Interviewer: What is the target?

Designer: UreE, a urease accessory protein from a Gammaproteobacteria bacterium, possibly just one domain of it.

Interviewer: We pair it with an 80-residue minibinder.

Target: MQKDRTAGSDLDETVVLSFQRRQKTRQRVQTQGGQEITINLPRGTLMRGGDSLVSERGGIVHIVAACERVSTVASDDADLLTKAAYHLGNRHVSVQIGLGWLRYLQDHVLDSMLRELGLEPQRHSASFEPESGAYSFHSHSNASV

Starting binder: ELRIILDADPDRGYLQAEASFPPGRNAGEQVREAVRALIEELLARDPRIRVQSLTVRKFDDEIVVQLAAFDARRVRRIVR

A model of the two together, with the target as the first chain:
Amino acid sequence: MQKDRTAGSDLDETVVLSFQRRQKTRQRVQTQGGQEITINLPRGTLMRGGDSLVSERGGIVHIVAACERVSTVASDDADLLTKAAYHLGNRHVSVQIGLGWLRYLQDHVLDSMLRELGLEPQRHSASFEPESGAYSFHSHSNASV
Amino acid sequence: ELRIILDADPDRGYLQAEASFPPGRNAGEQVREAVRALIEELLARDPRIRVQSLTVRKFDDEIVVQLAAFDARRVRRIVR
Repeated sequence: MQKDRTAGSDLDETVVLSFQRRQKTRQRVQTQGGQEITINLPRGTLMRGGDSLVSERGGIVHIVAACERVSTVASDDADLLTKAAYHLGNRHVSVQIGLGWLRYLQDHVLDSMLRELGLEPQRHSASFEPESGAYSFHSHSNASV
Repeated sequence: ELRIILDADPDRGYLQAEASFPPGRNAGEQVREAVRALIEELLARDPRIRVQSLTVRKFDDEIVVQLAAFDARRVRRIVR
């Protein structure tokens, strides 16, 4: 059921969630305003930054993707980035793909692997919204490096 | 040094900007300057945006300030 209720609603809250938490369709979370709410979404739903959840009472909860510790590799060599994405995917790593760059959660072993391929990972903080296909593999197996 | 990353989802009318910097003696002043810079960046991208969220996260080697905003003209993804 979809409900868009902006006028007259008392609830207009924001929840900041990491990628791992945005995959959890049933959870208790605390809003930015300090209110505790329960998220209960259909199985397989991934929450993305910018999503609005509509509560049973018509209130709106805005999802913000939390900043996380990530590594980003950038290159103008498309073949090299393609090889890097393949190796990350083969290890069941969630990868965000941008124009000319790849991003993954910081991991010393993964950073070393990419350096051996000729890339230089930059460690920093940013939101993390990886490609959706990776979620299925992570839900059925232990991630490994 | 203040590092700014702008993360936009053009299909969703959602703008997110993050500023990061190493902690200094006056973290409160650093955060306030970061917020001002982020608001300027977001408004430069779209002067009609509405800031929805401000967060501050502290890590060992940096402080990260994040703003999230919505383009009032675009329909947000609604999850039921």

Where is the site?

Designer: It spans several target strands and neighboring loops, including G49 to V54 and H62 to R69. Every structure and outcome here comes from computation, not measurement.

Interviewer: Mutations always refer to the binder. What do Q52→K and F70→K do?

Designer: The variant comes out behind the starting design in the prediction. K52 gains a salt bridge with target D12 and a backbone hydrogen bond to T14. K70 hydrogen-bonds to target G50 and S52, but these may not compensate for losing the phenylalanine's packing against G50 and H62.

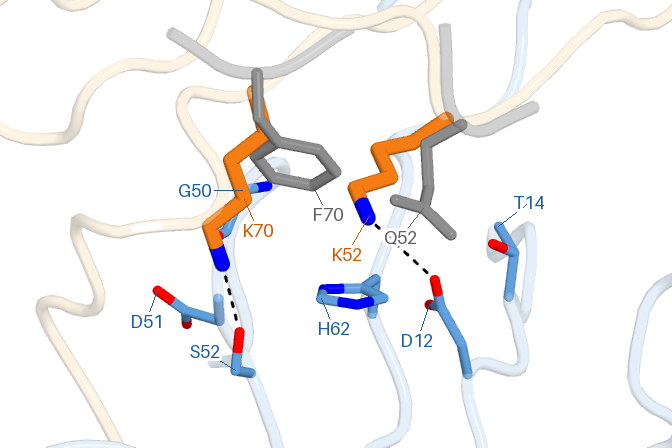
F70→K and Q52→K near target D12, G50 and H62, with old side chains gray, new ones orange and target residues blue. Here and below, any dashes link polar atoms that lie close in one sampled model; the text follows the consensus of the predictions, so the two can differ.

Interviewer: And R12→Q with A68→G?

Designer: The modelled interface deteriorates sharply, leaving no reliable pose. Glutamine cannot keep R12's salt bridge with target D51, and glycine removes the methyl group resting on target V64. Either loss could matter.

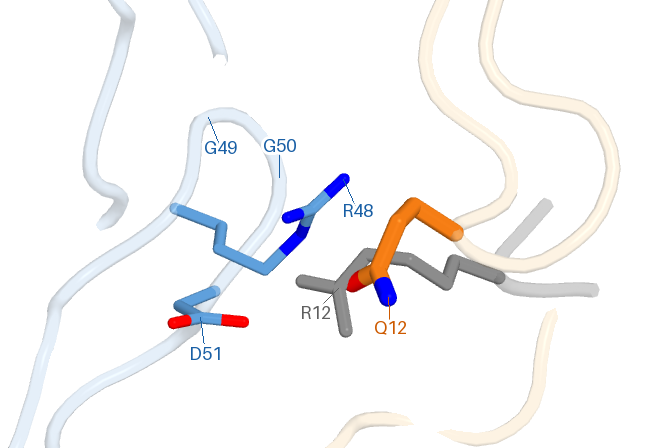
R12→Q beside target R48, G49 and D51.

Interviewer: What about R3→H, Q66→R, F70→I and R77→S?

Designer: That is expected to be a much weaker binder, with no dependable placement. R3 was peripheral, but Q66 hydrogen-bonded to target A65's backbone, F70 covered H62, and R77 paired with D51. Several supports change at once, so blame cannot be assigned.

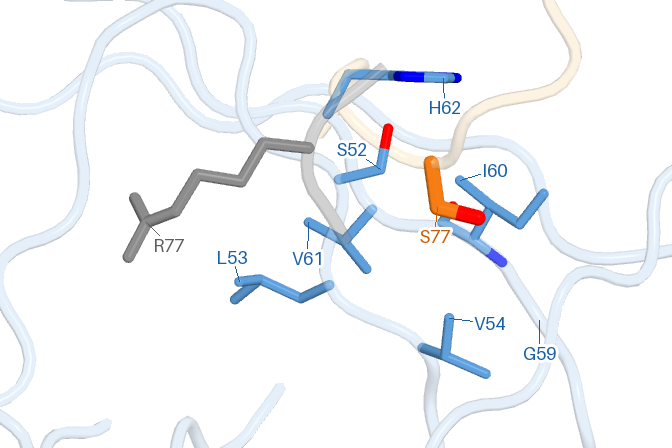
R77→S overlaid on the earlier pose, near target S52 and V54.

Interviewer: Suppose we take L54→M, Q66→K and R76→D?

Designer: It falls far behind in the prediction and cannot be placed confidently. L54 and R76 only grazed the target, making Q66 a suspect: lysine lacks the amide that suited target A65's backbone.

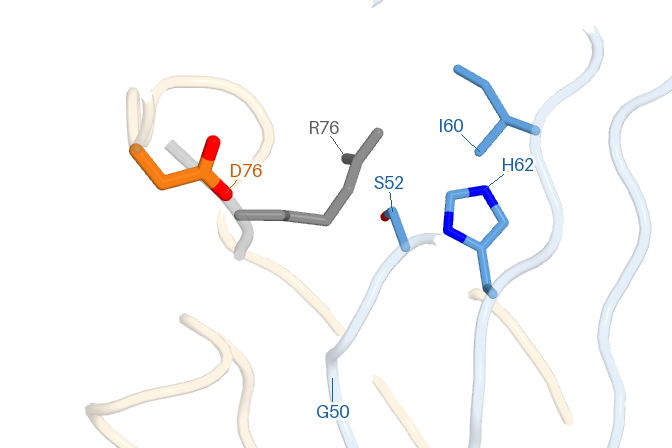
R76→D overlaid on the earlier pose, near target S52 and H62.

Interviewer: How do Q16→I, T55→N, F59→M and A68→I fare?

Designer: The variant is predicted to bind far more weakly, with its pose uncertain. Isoleucine cannot supply Q16's hydrogen bond to target A65, and at 68 it may crowd target V64. F59's ring against target R69 also goes, while T55 had little contact.

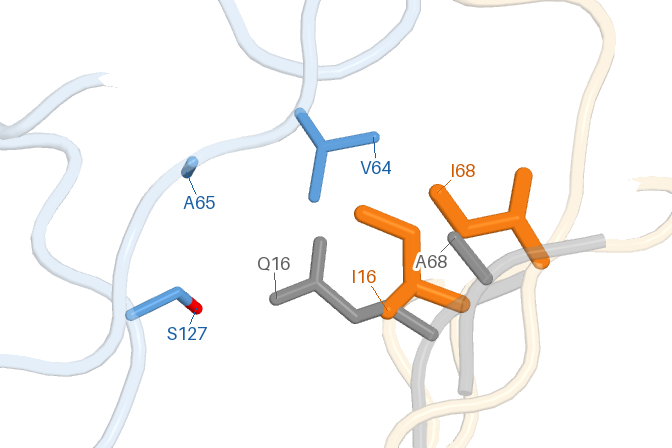
Q16→I and A68→I around target V64 and A65.

Interviewer: And I5→L with Q52→K?

Designer: The prediction is essentially level, so the starting design stays. Either side chain at 5 merely brushes target H124 to A126. K52 again reaches target D12 without a net gain, which suggests F70→K caused the earlier setback.

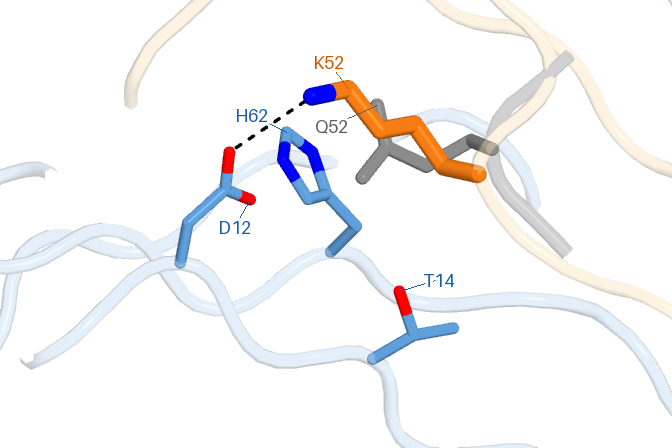
Q52→K with target D12, T14 and H62.

Interviewer: What happens with I5→L, D7→E, V79→R and R80→Q?

Designer: The modelled interface improves, making this the best design so far. The longer E7 reaches target R103 for a salt bridge. R79 gives up valine's packing and its backbone pairing with target S52, but Q80 lies against L41 and pairs with V54's backbone. Binder Y14 also replaces Q16 in bonding to target A65. No mutation can be credited alone.

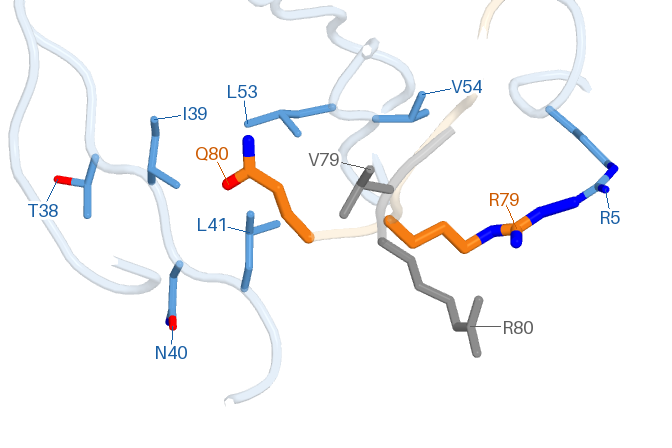
R80→Q and V79→R near target L41, L53 and V54.

Interviewer: On that design, what about E18→S and Q52→K?

Designer: It is predicted to bind more tightly, and both are kept. S18 mostly gives up glutamate's contact with target C67, while K52 trades packing on H62 for the salt bridge with D12. Since that bridge brought no net gain before, the benefit may depend on S18 or the new background.

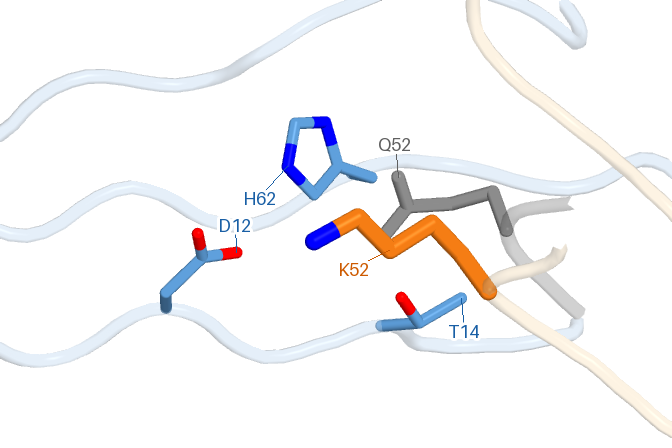
Q52→K beside target D12 and T14.

Interviewer: And S18→L, S53→V, Q66→A and R76→L?

Designer: The variant comes out well behind in the prediction, and the pose shifts. L18 and V53 gain packing, and L76 pairs with target S52's backbone. However, the hydrogen bonds from binder 53 to target Q32 and from 66 to A65 vanish, as does K52's salt bridge. Extra hydrophobic contact apparently cannot replace them.

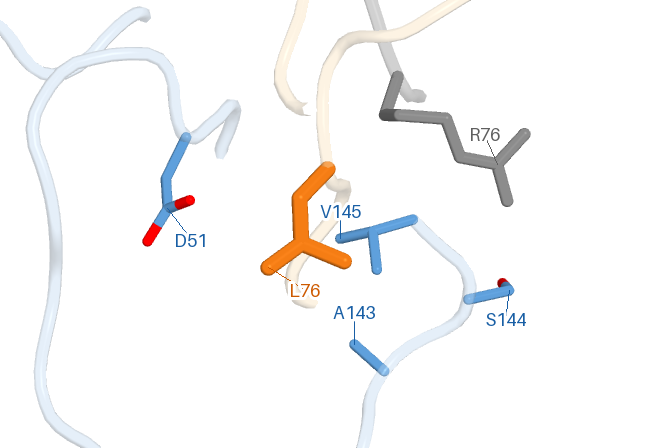
R76→L near target D51 and A143 to V145.

Interviewer: What do L5→I and F59→L change?

Designer: The prediction hardly moves, and neither is kept. Binder residue 5 switches from target A126 to H124. L59 still leans on target R69, whose salt bridge passes from binder D61 to D60. An aromatic ring seems unnecessary at 59.

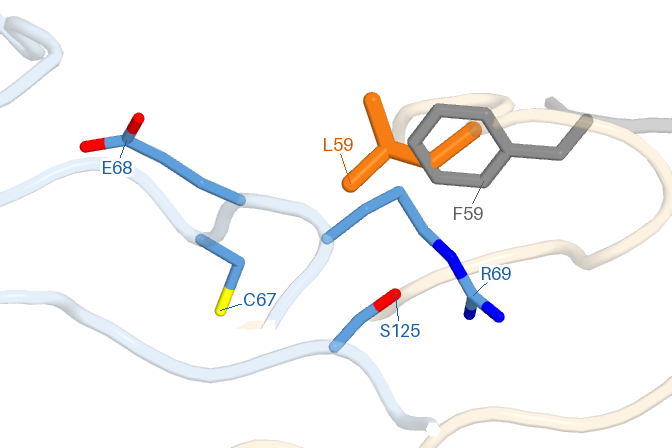
F59→L against target C67, E68 and R69.

Interviewer: How about Y14→H with R76→H?

Designer: This is expected to be a weaker binder. H14 still covers target G49 and G50 but loses the bond to A65's backbone, probably because it lacks tyrosine's reach. H76 gains hydrogen bonds to target D51 and S52, yet the pair still loses ground.

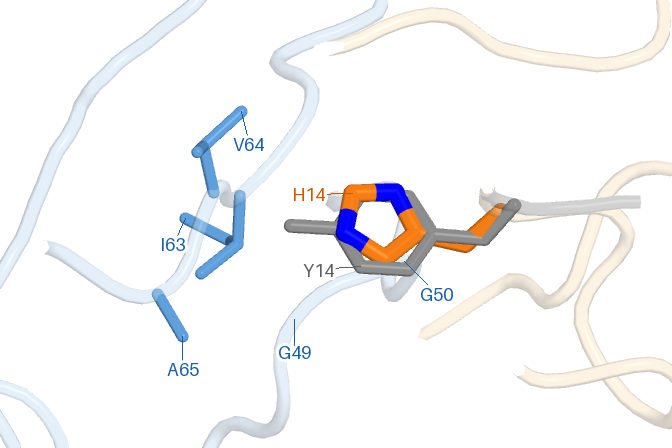
Y14→H near target G49, G50 and A65.

Interviewer: And D61→S with Q66→R?

Designer: The modelled interface deteriorates badly, and no convincing pose emerges. Serine removes the charge that paired with target R69, while arginine may be too bulky for Q66's place against A65 and C67.

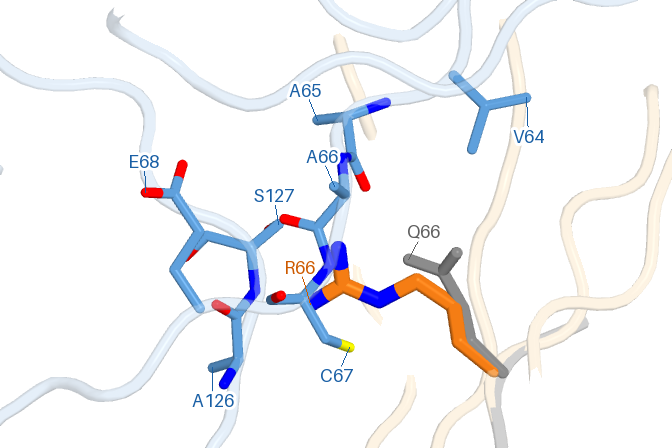
Q66→R overlaid on the earlier pose, near target A65 and C67.

Interviewer: What comes of E7→D, F70→L and I78→F?

Designer: The variant is predicted to bind much more weakly. D7 keeps the hydrogen bond to target S127 but loses R103. L70 touches only target H62, where phenylalanine also covered G50 and V64. F78 gains packing on target T45, D51 and L53, which seemingly does not offset those losses.

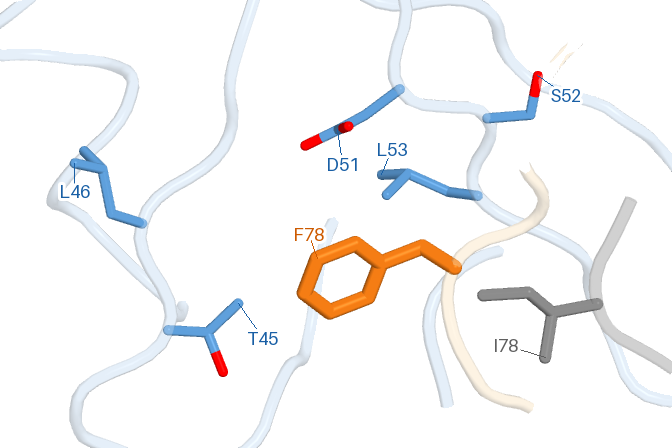
I78→F near target T45, D51 and L53, with the old binder overlaid on the new pose.

Interviewer: Consider Q16→T, R57→Q and V75→N.

Designer: That comes out ahead in the prediction and becomes the best design so far. T16 leaves a marginal contact behind. Q57 keeps the hydrogen bond to target C67's backbone and adds packing, perhaps helped by shedding a positive charge near target R69. N75 turns packing against target S52 into a hydrogen bond, a natural match for serine. Binder D9 also gains a salt bridge with target R48.

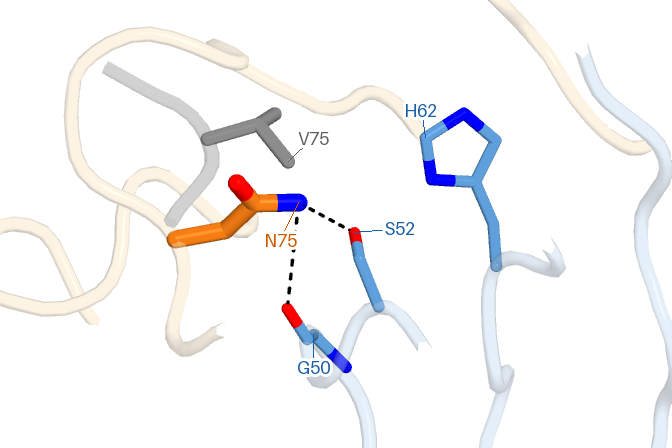
V75→N beside target G50, S52 and H62.

Interviewer: And I49→V with A72→L?

Designer: The variant is expected to be a stronger binder, so both carry forward. Position 49 makes no lasting target contact either way. In a binder loop, L72 now reaches target H62, which alanine did not. That added packing is the likelier cause, though it is not isolated.

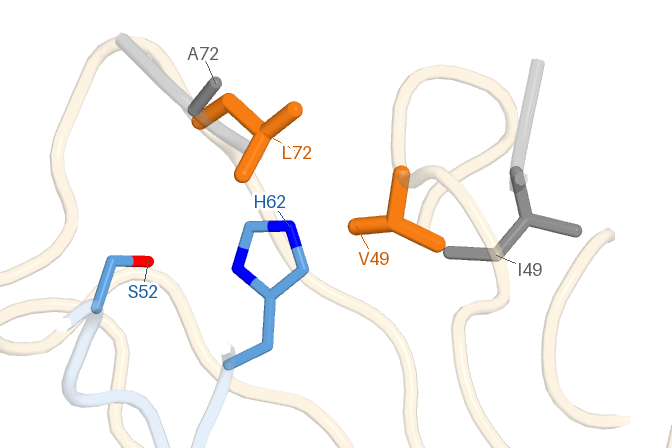
A72→L and I49→V, with target S52 and H62.

Interviewer: What about R50→G and R76→H?

Designer: The prediction is about even, and neither is adopted. Position 50 stays clear of the target. H76 keeps the backbone pairing with target S52 and swaps the salt bridge with D51 for a hydrogen bond. It loses the bond to L46 but also a like-charge approach to R48, so the effects may cancel.

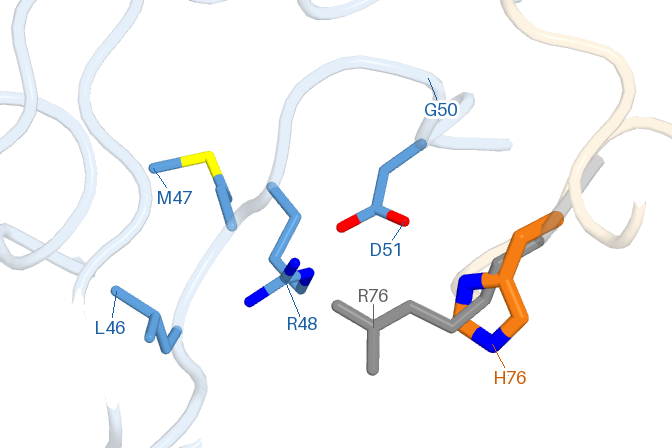
R76→H near target L46, R48 and D51.

Interviewer: Which design is best overall?

Designer: The one completed by I49→V and A72→L. It also carries I5→L, D7→E, Q16→T, E18→S, Q52→K, R57→Q, V75→N, V79→R and R80→Q. Its interface is confidently modelled, and it comes out far ahead of the start in the prediction.

Final binder: ELRILLEADPDRGYLTASASFPPGRNAGEQVREAVRALIEELLARDPRVRVKSLTVQKFDDEIVVQLAAFDLRRNRRIRQ

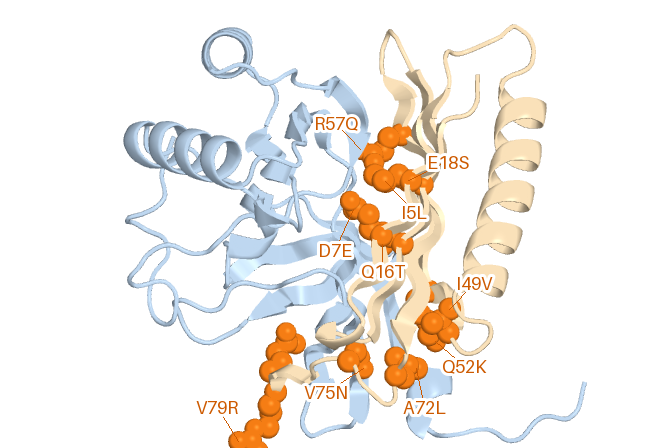
The final complex, with the target pale blue, the binder pale orange and changed side chains as orange spheres.

Interviewer: So what does this target want from a binder?

Designer: The predictions favor a hydrophobic patch surrounded by polar contacts. Binder A68, F70 and L72 cover target V64, G50 and H62, with a small side chain at 68 and an aromatic one at 70. Y14, Q57 and Q66 hydrogen-bond to the target backbone at A65 and C67, and N75 bonds to S52. Binder R76, I78 and Q80 pair backbone to backbone with target S52 and V54.

Complementary charges complete the site: binder E7 with target R103, K52 with D12, and D61 and E62 with R69. Binder 5 and 59 appear to accept similar hydrophobic side chains.

The predictions argue against replacing Q66, F70 or A68, since every such variant fell behind, though always alongside other mutations. More tentatively, they discourage shortening Y14 or removing the charge at R12 or D61.